Antibody recognition of a DUF2283 domain protein

An arginine projects from a strand of the target, a DUF2283 domain-containing protein from a Chloroflexota bacterium, and meets both chains of the starting antibody Fv. Around it lie a second arginine, aromatic side chains and short loops, and the target ends in a long acidic tail. Every structure and outcome here is computational, with a prediction standing in for an assay.

Target sequence: MEPVKFERQFRTPSSEGYYVTQGDERIGRVDLHFASDVVYATLVVEVDVDEDDVQDIIEQVDEELVLSADVPREDFLVTVYRGKDLGFYSDDFFGEEEEEDEEDF

Starting binder: VH: EVQLVQSGAEVKKPGSSVKVSCKASGGTFSRSVVSWVRQAPGQGLEWMGGYFSLDRQINYAQKFQGRVTITADESTSTAYMELSSLRSEDTAVYYCARTGYYISGGQYREIGGFVYWGQGTLVTVSS VL: DIQMTQSPSSLSASVGDRVTITCRASQSIRNFLNWYQQKPGKAPKLLIYDADKLQSGVPSRFSGSGSGTDFTLTISSLQPEDFATYYCQQDFLGLFTFGQGTKLEIK

Structure prediction before any mutation:
Amino acid sequence: MEPVKFERQFRTPSSEGYYVTQGDERIGRVDLHFASDVVYATLVVEVDVDEDDVQDIIEQVDEELVLSADVPREDFLVTVYRGKDLGFYSDDFFGEEEEEDEEDF
Amino acid sequence: EVQLVQSGAEVKKPGSSVKVSCKASGGTFSRSVVSWVRQAPGQGLEWMGGYFSLDRQINYAQKFQGRVTITADESTSTAYMELSSLRSEDTAVYYCARTGYYISGGQYREIGGFVYWGQGTLVTVSS
Amino acid sequence: DIQMTQSPSSLSASVGDRVTITCRASQSIRNFLNWYQQKPGKAPKLLIYDADKLQSGVPSRFSGSGSGTDFTLTISSLQPEDFATYYCQQDFLGLFTFGQGTKLEIK
Repeated sequence: MEPVKFERQFRTPSSEGYYVTQGDERIGRVDLHFASDVVYATLVVEVDVDEDDVQDIIEQVDEELVLSADVPREDFLVTVYRGKDLGFYSDDFFGEEEEEDEEDF
Repeated sequence: EVQLVQSGAEVKKPGSSVKVSCKASGGTFSRSVVSWVRQAPGQGLEWMGGYFSLDRQINYAQKFQGRVTITADESTSTAYMELSSLRSEDTAVYYCARTGYYISGGQYREIGGFVYWGQGTLVTVSS
Repeated sequence: DIQMTQSPSSLSASVGDRVTITCRASQSIRNFLNWYQQKPGKAPKLLIYDADKLQSGVPSRFSGSGSGTDFTLTISSLQPEDFATYYCQQDFLGLFTFGQGTKLEIK
């Protein structure tokens, strides 16, 4: 399959969240948790894919986000869901905020 | 717009402590990292530590571990940095800085770099 | 802590020149690399984040590249307002580090 790209949503000292895109299309997201010597991930695929495509996405996540980080990784534990993004919600925001470059500026 | 306003310049004696404040106006510290960065006269930038608002974790650079205390009060959008056991080499401008983010097409995205900087606080440690 | 080494420490260049500044990390930081410009008496200004993404309001003559341990900031055609000190900064895994800086002077 065509290579995917990862656009970081958030990070903490031990976790990261990414949107997964292919070309200009959002196709999923992945959340990563860096434990001492293993990495846990939740992958949500938002488009129809077969098992080979899921494995390919997992390999790309591993190569681009985990192995490239030069951190201990004795195993990569991935839980995969198919789902749909129903929107972004917070205490101060429901739904899309149009055309704002930066909320804080 | 978001502005980071720091407390005023201070003159301190060796062995004392200093506490610098950083207040966000026009915004908050939500979904961001608020860091303290210092710069001695004629020298480069030096990260001291930061507050990660998403999980309320505070990390310190190894050099400052044990001498610096960073705190944040999210209800007043104010961060603090206290440096103890001051020495003459602690003379520097101390900046607070905050990461950014944007929302486009319903998608939140982090800007990992320090988008917002305070005006700096000069701390002079003289014997 | 991850060490960041910039090269060169200083350079002189003329308006219109193409300028490159490099930054090396002591271990892989993937693309967690930012570039800043600082003029005397002023706070730093973010130019590039995530190694190659241009911050809003920054002229397109600035670009970044690299991943892993080796990174480059490029100014394609130097302007008078670009004479400043430039810093790289890694933000990987919650422990941040600045490079020592590169002073860019008018020749």

Numbering runs sequentially along each chain, without an antibody numbering scheme. Binder residues are marked heavy or light, and all others belong to the target. Each candidate is built on and compared with the template, the best design so far, which stays the same unless a replacement is stated.

1. The binder is changed by asparagine in place of heavy Tyr101, which rests against Asp104, and glutamine in place of light Leu93, which grazes Pro13 and Val71. What follows for predicted binding is enhancement, and this candidate becomes the template. Heavy Asn101 hydrogen-bonds to the backbones of Asp104 and Phe105, while light Gln93 makes only slight contact. Polar pairing with the tail may help, but neither change is tested alone.

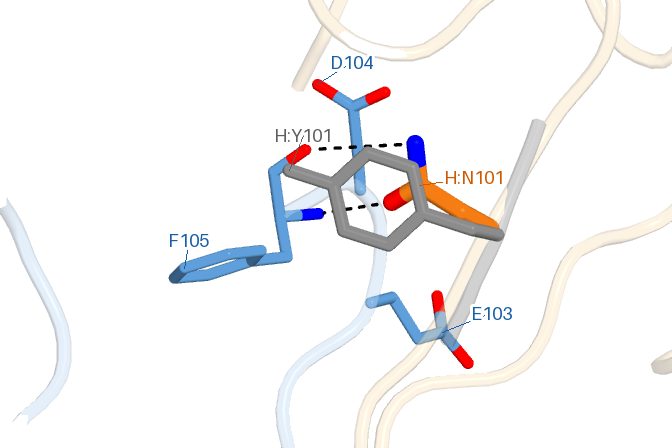
Asparagine in place of heavy Tyr101 near Glu103, Asp104 and Phe105, with the old side chain gray, the new one orange and target residues blue. Each close-up shows one of several predicted models, with close polar atoms joined by dashes; only those that persist from model to model count as bonds in the text.

2. Alanine in place of light Asp91, which forms a salt bridge and a backbone hydrogen bond with Arg11, is worth a look, because it severely impairs predicted binding. No reliable complex emerges. Alanine has no carboxylate, so the likely cause is the loss of a countercharge for Arg11.

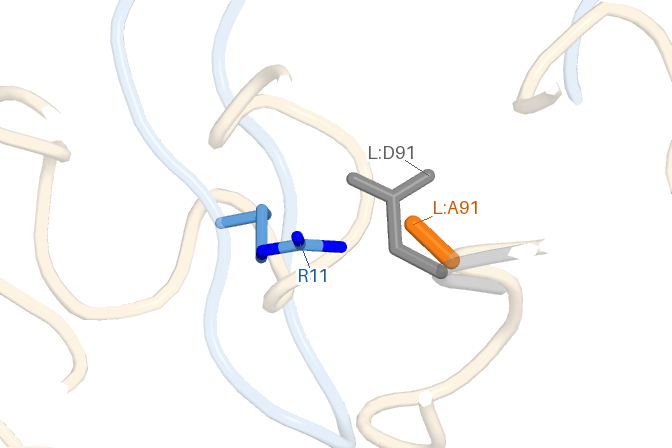
Alanine in place of light Asp91 beside Arg11, laid onto the template's pose.

3. Heavy Glu110 lies along the strand from Arg8 to Arg11 and forms salt bridges with both arginines. Under aspartate in its place, predicted affinity hardly moves. The shorter acid gives up Arg11 but keeps the Arg8 bridge and pairs its backbone with Arg8 and Gln9, which apparently suffices.

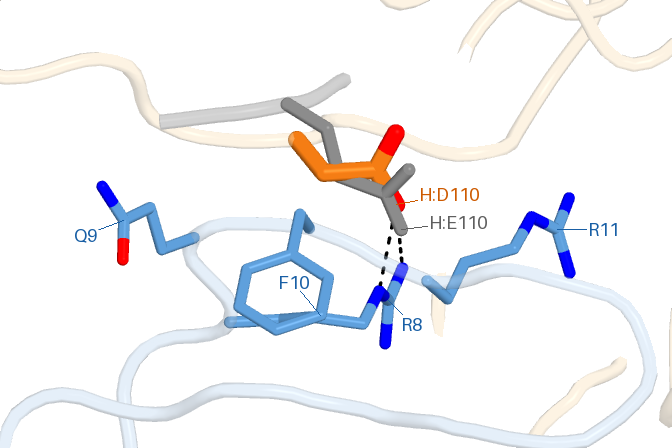
Aspartate in place of heavy Glu110, with Arg8, Gln9, Phe10 and Arg11.

4. The binder is changed by tyrosine in place of light Arg30 and histidine in place of light Phe32. The arginine forms a salt bridge with Glu16 and a hydrogen bond to the Leu65 backbone, and the phenylalanine lies against Arg8 and Glu16. What follows for predicted binding is severe impairment, with no dependable pose. Losing the positive charge, making the ring more polar, or both could be responsible.

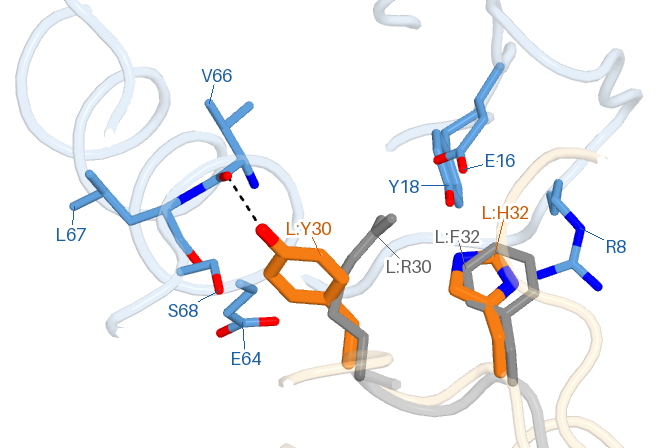
Tyrosine in place of light Arg30 and histidine in place of light Phe32, near Arg8, Glu16, Tyr18, Glu64 and Ser68.

5. This candidate has lysine in place of heavy Tyr108, histidine in place of heavy Arg109 and asparagine in place of light Ser56. The tyrosine contacts Gln9, Phe88 and Phe105, the arginine pairs with Glu7, and the serine grazes Glu103. The combination is worth a look, because it greatly weakens modelled binding. The complex cannot be placed reliably. A charge beside the phenylalanines and a lost salt bridge are both plausible causes.

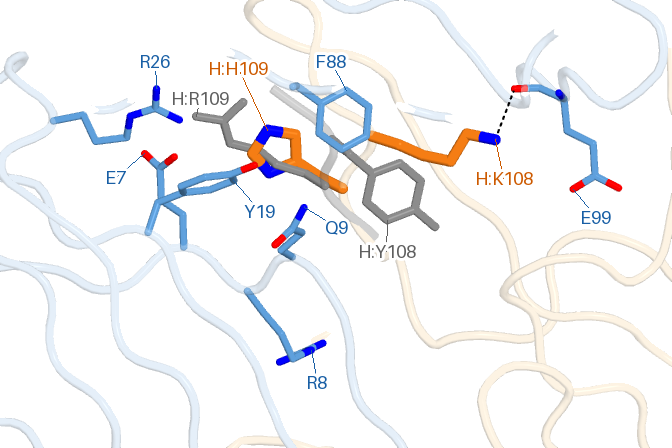
Lysine in place of heavy Tyr108 and histidine in place of heavy Arg109, near Glu7, Gln9, Tyr19, Arg26 and Phe88.

6. Isoleucine stands in place of heavy Arg31, which hydrogen-bonds to the Phe105 backbone. With it come leucine in place of heavy Asn59, which brushes Pro13, and aspartate in place of heavy Tyr102, which brushes the tail. Under these changes, predicted affinity moves downward. The pose shifts, and although heavy Leu59 settles against Pro13, several polar links to Asp104 and Phe105 disappear. An added acid may be unwelcome near so acidic a tail, but its effect is not isolated.

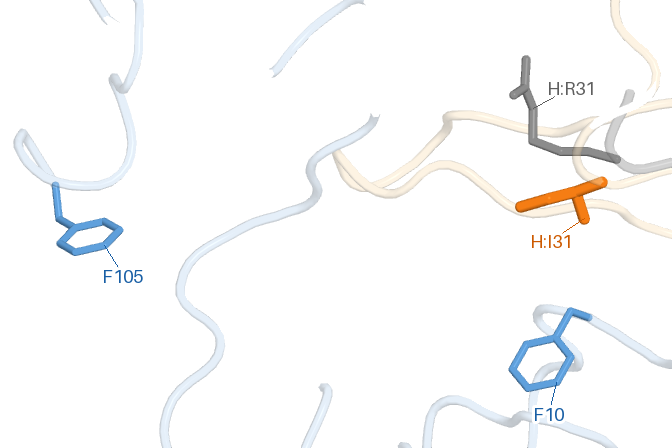
Isoleucine in place of heavy Arg31, with Phe10 and Phe105.

7. The binder is changed by tyrosine in place of light Phe32, the ring against Arg8 and Glu16. What follows for predicted binding is a large impairment. The new ring keeps Arg8 but loses Glu16. Only a hydroxyl has been added, which suggests that this niche accommodates polar ring atoms poorly, in keeping with the earlier histidine.

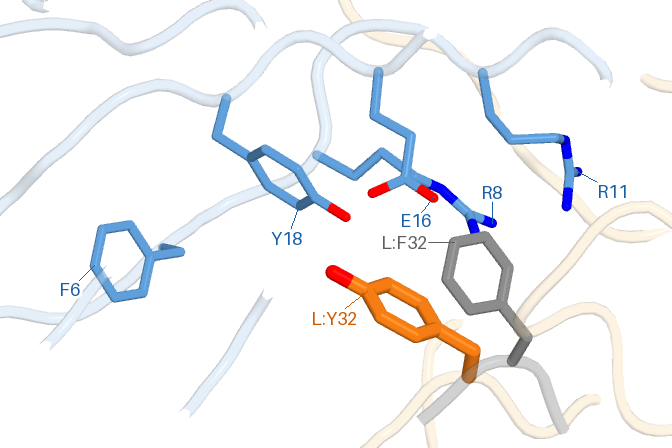
Tyrosine in place of light Phe32, among Phe6, Arg8, Arg11, Glu16 and Tyr18.

8. Arginine in place of light Asp50, a salt-bridge partner of Arg8, is worth a look, because it sharply reduces predicted binding. No credible pose results. The reversal presumably turns attraction into repulsion, and it adds bulk as well.

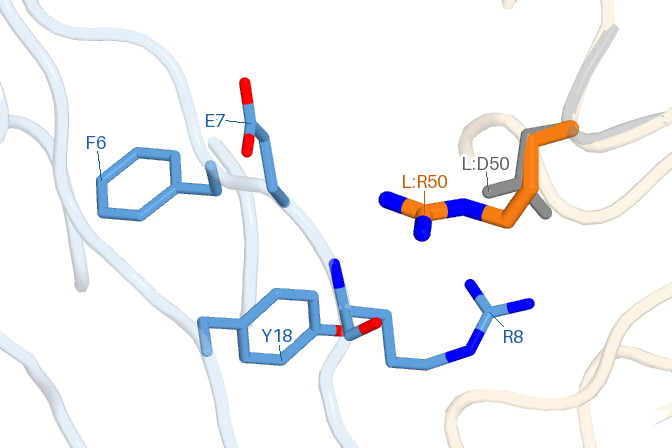
Arginine in place of light Asp50 near Phe6, Glu7, Arg8 and Tyr18, laid onto the template's pose.

9. Lysine stands in place of heavy Gly27, which grazes Asp104, and leucine in place of heavy Gln57, which rests on Pro13. Isoleucine stands in place of light Arg30, the partner of Glu16 and Leu65. Under these changes, computed affinity moves downward. Heavy Lys27 gains a salt bridge with Glu102 and heavy Leu57 keeps Pro13, but light Ile30 merely rests against Glu64. The new tail contact probably cannot repay the lost arginine network.

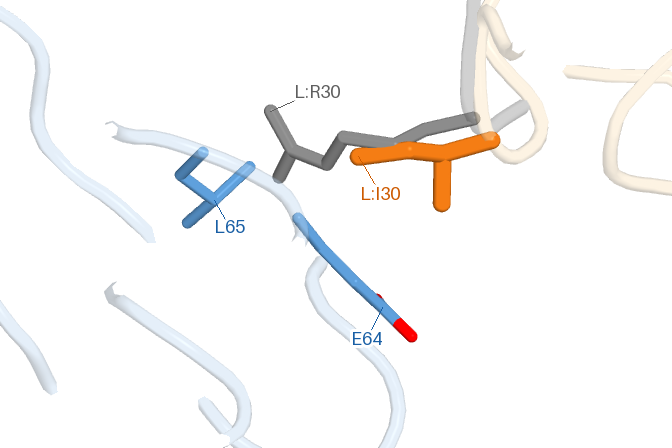
Isoleucine in place of light Arg30 near Glu64 and Leu65, with the old binder laid onto the new pose.

10. The binder is changed by methionine in place of heavy Leu54, which lies on Thr12, and aspartate in place of heavy Gly105, whose backbone hydrogen-bonds to Asp101. What follows for predicted binding is no net effect. The methionine only skims Arg11, and the aspartate keeps the hydrogen bond while bringing like charges together. New salt bridges, from light Lys53 to Glu7 and from light Asp91 to Arg8, may offset these costs.

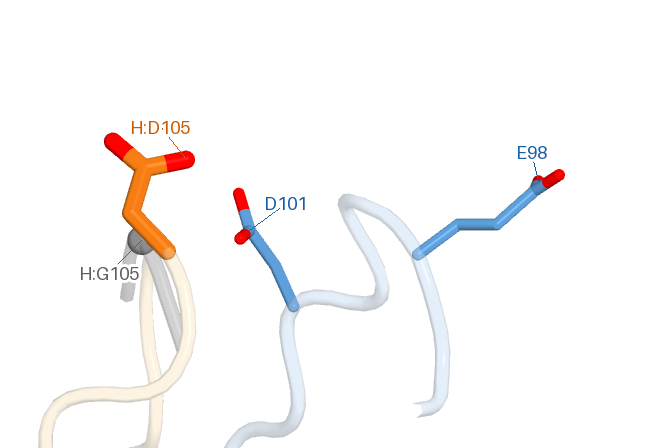
Aspartate in place of heavy Gly105, with Glu98 and Asp101.

11. Heavy Tyr108 contacts Gln9, Phe88 and Phe105, and its backbone hydrogen-bonds to Tyr19. Isoleucine in its place is worth a look, because it improves predicted binding. This candidate becomes the template. The Phe88 contact and the Tyr19 bond persist, heavy Glu110 gains a backbone bond with Arg8, and heavy Asn101 loses its hydrogen bonds to the tail. A compact hydrophobic side chain may let the loop sit better against the strand.

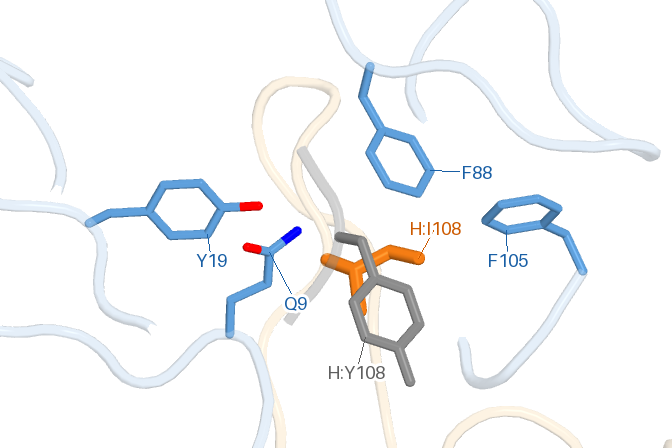
Isoleucine in place of heavy Tyr108, with Gln9, Tyr19, Phe88 and Phe105.

12. Threonine stands in place of heavy Ser30 and arginine in place of heavy Tyr116, neither of which has a lasting target contact. Tyrosine again stands in place of light Phe32, which now touches Arg8, Arg11 and Glu16. Under these changes, predicted affinity falls steeply, and the pose is uncertain. The tyrosine is the leading suspect, given its effect alone in candidate 7.

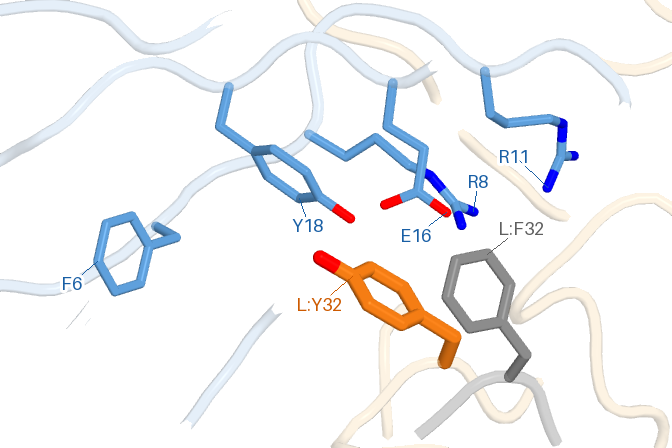
Tyrosine in place of light Phe32, with Phe6, Arg8, Arg11, Glu16 and Tyr18.

13. The binder is changed by valine in place of light Ser28, serine in place of light Asp91 and arginine in place of light Gly94. The original residues respectively hydrogen-bond to the Ser68 backbone, pair with Arg11 and graze Pro13. What follows for predicted binding is severe impairment, without a trustworthy pose. Removing the acid from Arg11 could be enough, as in candidate 2, though the other changes may contribute.

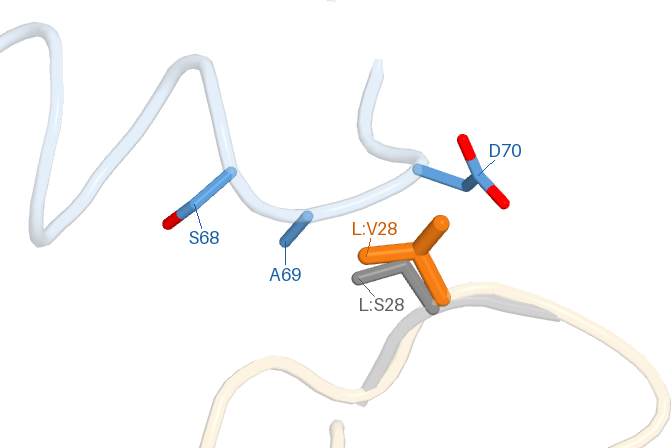
Valine in place of light Ser28 near Ser68, Ala69 and Asp70, laid onto the template's pose.

14. This candidate has phenylalanine in place of heavy Arg31, isoleucine in place of heavy Leu54 and aspartate in place of heavy Glu110. The arginine now only skims Phe105, the leucine covers Phe10 and Thr12, and the glutamate bridges Arg8 and Arg11. The set is worth a look, because it strengthens modelled binding, and it becomes the template. Heavy Phe31 reaches Phe88, heavy Ile54 preserves the leucine's contacts, and heavy Asp110 holds Arg8 and Gln9. The aspartate alone is neutral on an earlier template, so the new aromatic contact is an attractive but unproven explanation.

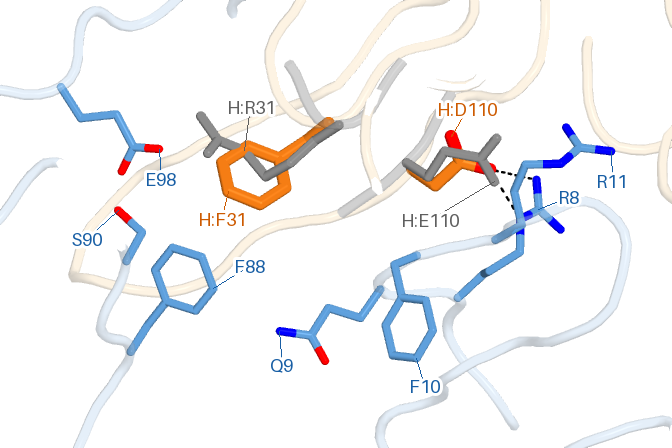
Aspartate in place of heavy Glu110 and phenylalanine in place of heavy Arg31, near Arg8, Gln9, Phe10, Arg11 and Phe88.

15. Proline stands in place of heavy Gln57, which rests on Pro13, and glutamate in place of light Leu54, which has no regular target contact. Under these changes, predicted affinity drops sharply. Neither new residue holds the target, the pose shifts, and heavy Phe31 and heavy Ile54 lose their contacts. Proline may distort the second heavy-chain loop, although the glutamate cannot be excluded.

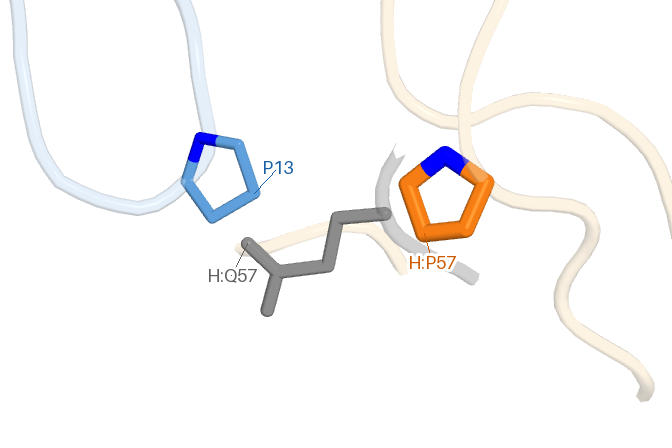
Proline in place of heavy Gln57, with Pro13.

16. The binder is changed by methionine in place of light Phe92, which covers Ala69 and Val71. What follows for predicted binding is a large impairment. Methionine only grazes Ala69, and neighboring light-chain contacts with Ala69, Tyr18 and Arg11 are lost. The broad, rigid ring seems to fill this patch and brace its neighbors as a flexible chain cannot.

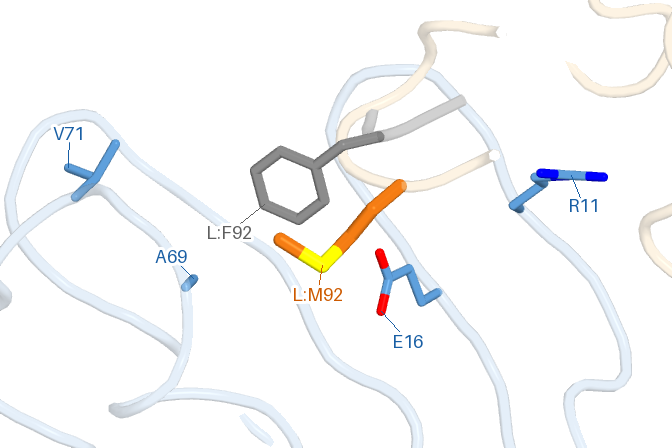
Methionine in place of light Phe92, with Arg11, Glu16, Ala69 and Val71.

17. Glycine stands in place of heavy Phe52, which lies over Thr12 and Pro13, and lysine in place of heavy Arg109, which now only brushes Glu7, Arg8 and Gln9. The pair is worth a look, because it greatly impairs predicted binding. The lysine gains a salt bridge with Glu7, but the glycine holds nothing and the pose shifts. The missing ring is the likelier cause.

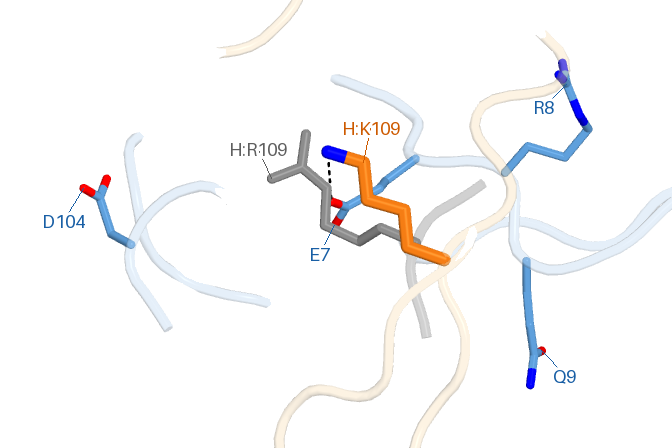
Lysine in place of heavy Arg109, with Glu7, Arg8, Gln9 and Asp104.

18. Tyrosine stands in place of heavy Phe52, the ring over Thr12 and Pro13, and leucine in place of light Ser56, which has no persistent target contact. Under these changes, predicted affinity moves far downward, and no convincing pose remains. Together with the glycine result, this suggests a need for a plain nonpolar ring at heavy position 52, though neither replacement is tested alone.

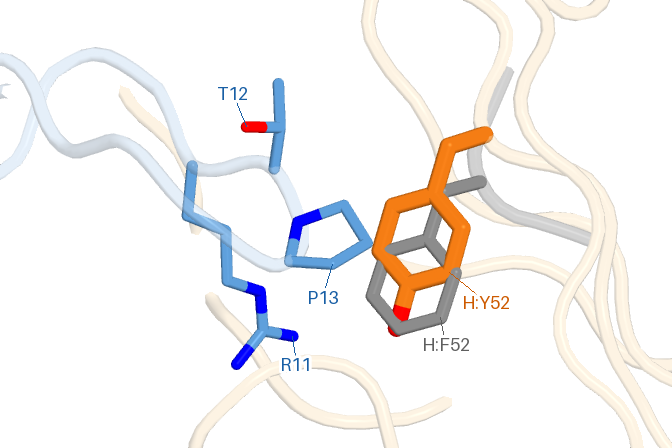
Tyrosine in place of heavy Phe52, with Arg11, Thr12 and Pro13.

The best design is candidate 14, which has a confidently modelled interface and is predicted to bind far better than the starting binder. It carries heavy Phe31, heavy Ile54, heavy Asn101, heavy Ile108, heavy Asp110 and light Gln93.

Final binder: VH: EVQLVQSGAEVKKPGSSVKVSCKASGGTFSFSVVSWVRQAPGQGLEWMGGYFSIDRQINYAQKFQGRVTITADESTSTAYMELSSLRSEDTAVYYCARTGNYISGGQIRDIGGFVYWGQGTLVTVSS VL: DIQMTQSPSSLSASVGDRVTITCRASQSIRNFLNWYQQKPGKAPKLLIYDADKLQSGVPSRFSGSGSGTDFTLTISSLQPEDFATYYCQQDFQGLFTFGQGTKLEIK

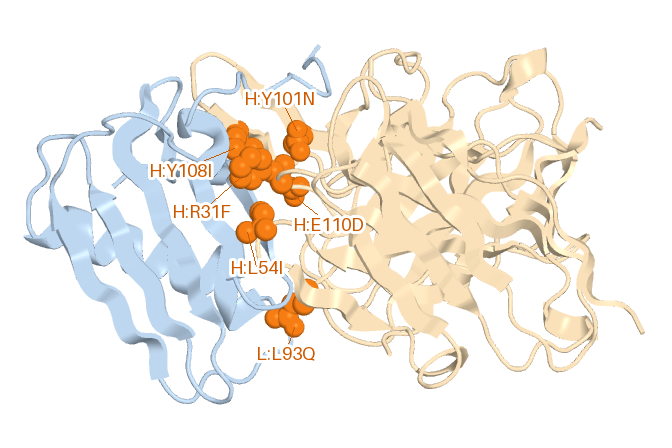
The whole final complex, with the target pale blue, the binder pale orange and side chains that differ from the start as orange spheres.

The predictions favor a binder that meets the target's two strand arginines with acids: light Asp91 for Arg11 and light Asp50 for Arg8. Heavy position 110, as either aspartate or glutamate, adds another acid and backbone pairing along that strand. Light Arg30 appears to supply the complementary charge for Glu16 while hydrogen-bonding to Tyr18 and the Leu65 backbone.

Around these charges, the predictions favor closely fitted nonpolar side chains. Phenylalanine suits light position 32 against Arg8, Arg11 and Glu16, light position 92 over Ala69 and Val71, and probably heavy position 52 over Thr12 and Pro13. Near Phe88, isoleucine is preferred to tyrosine at heavy position 108, and phenylalanine at heavy position 31 may help.

The changes to avoid are removing or reversing the light-chain acids, replacing light Arg30 with an uncharged residue, and making those rings polar or exchanging them for flexible or tiny residues. Proline at heavy position 57 is also suspect. Contacts with the acidic tail come and go, and in these models they are no substitute for a close fit around Arg8 and Arg11.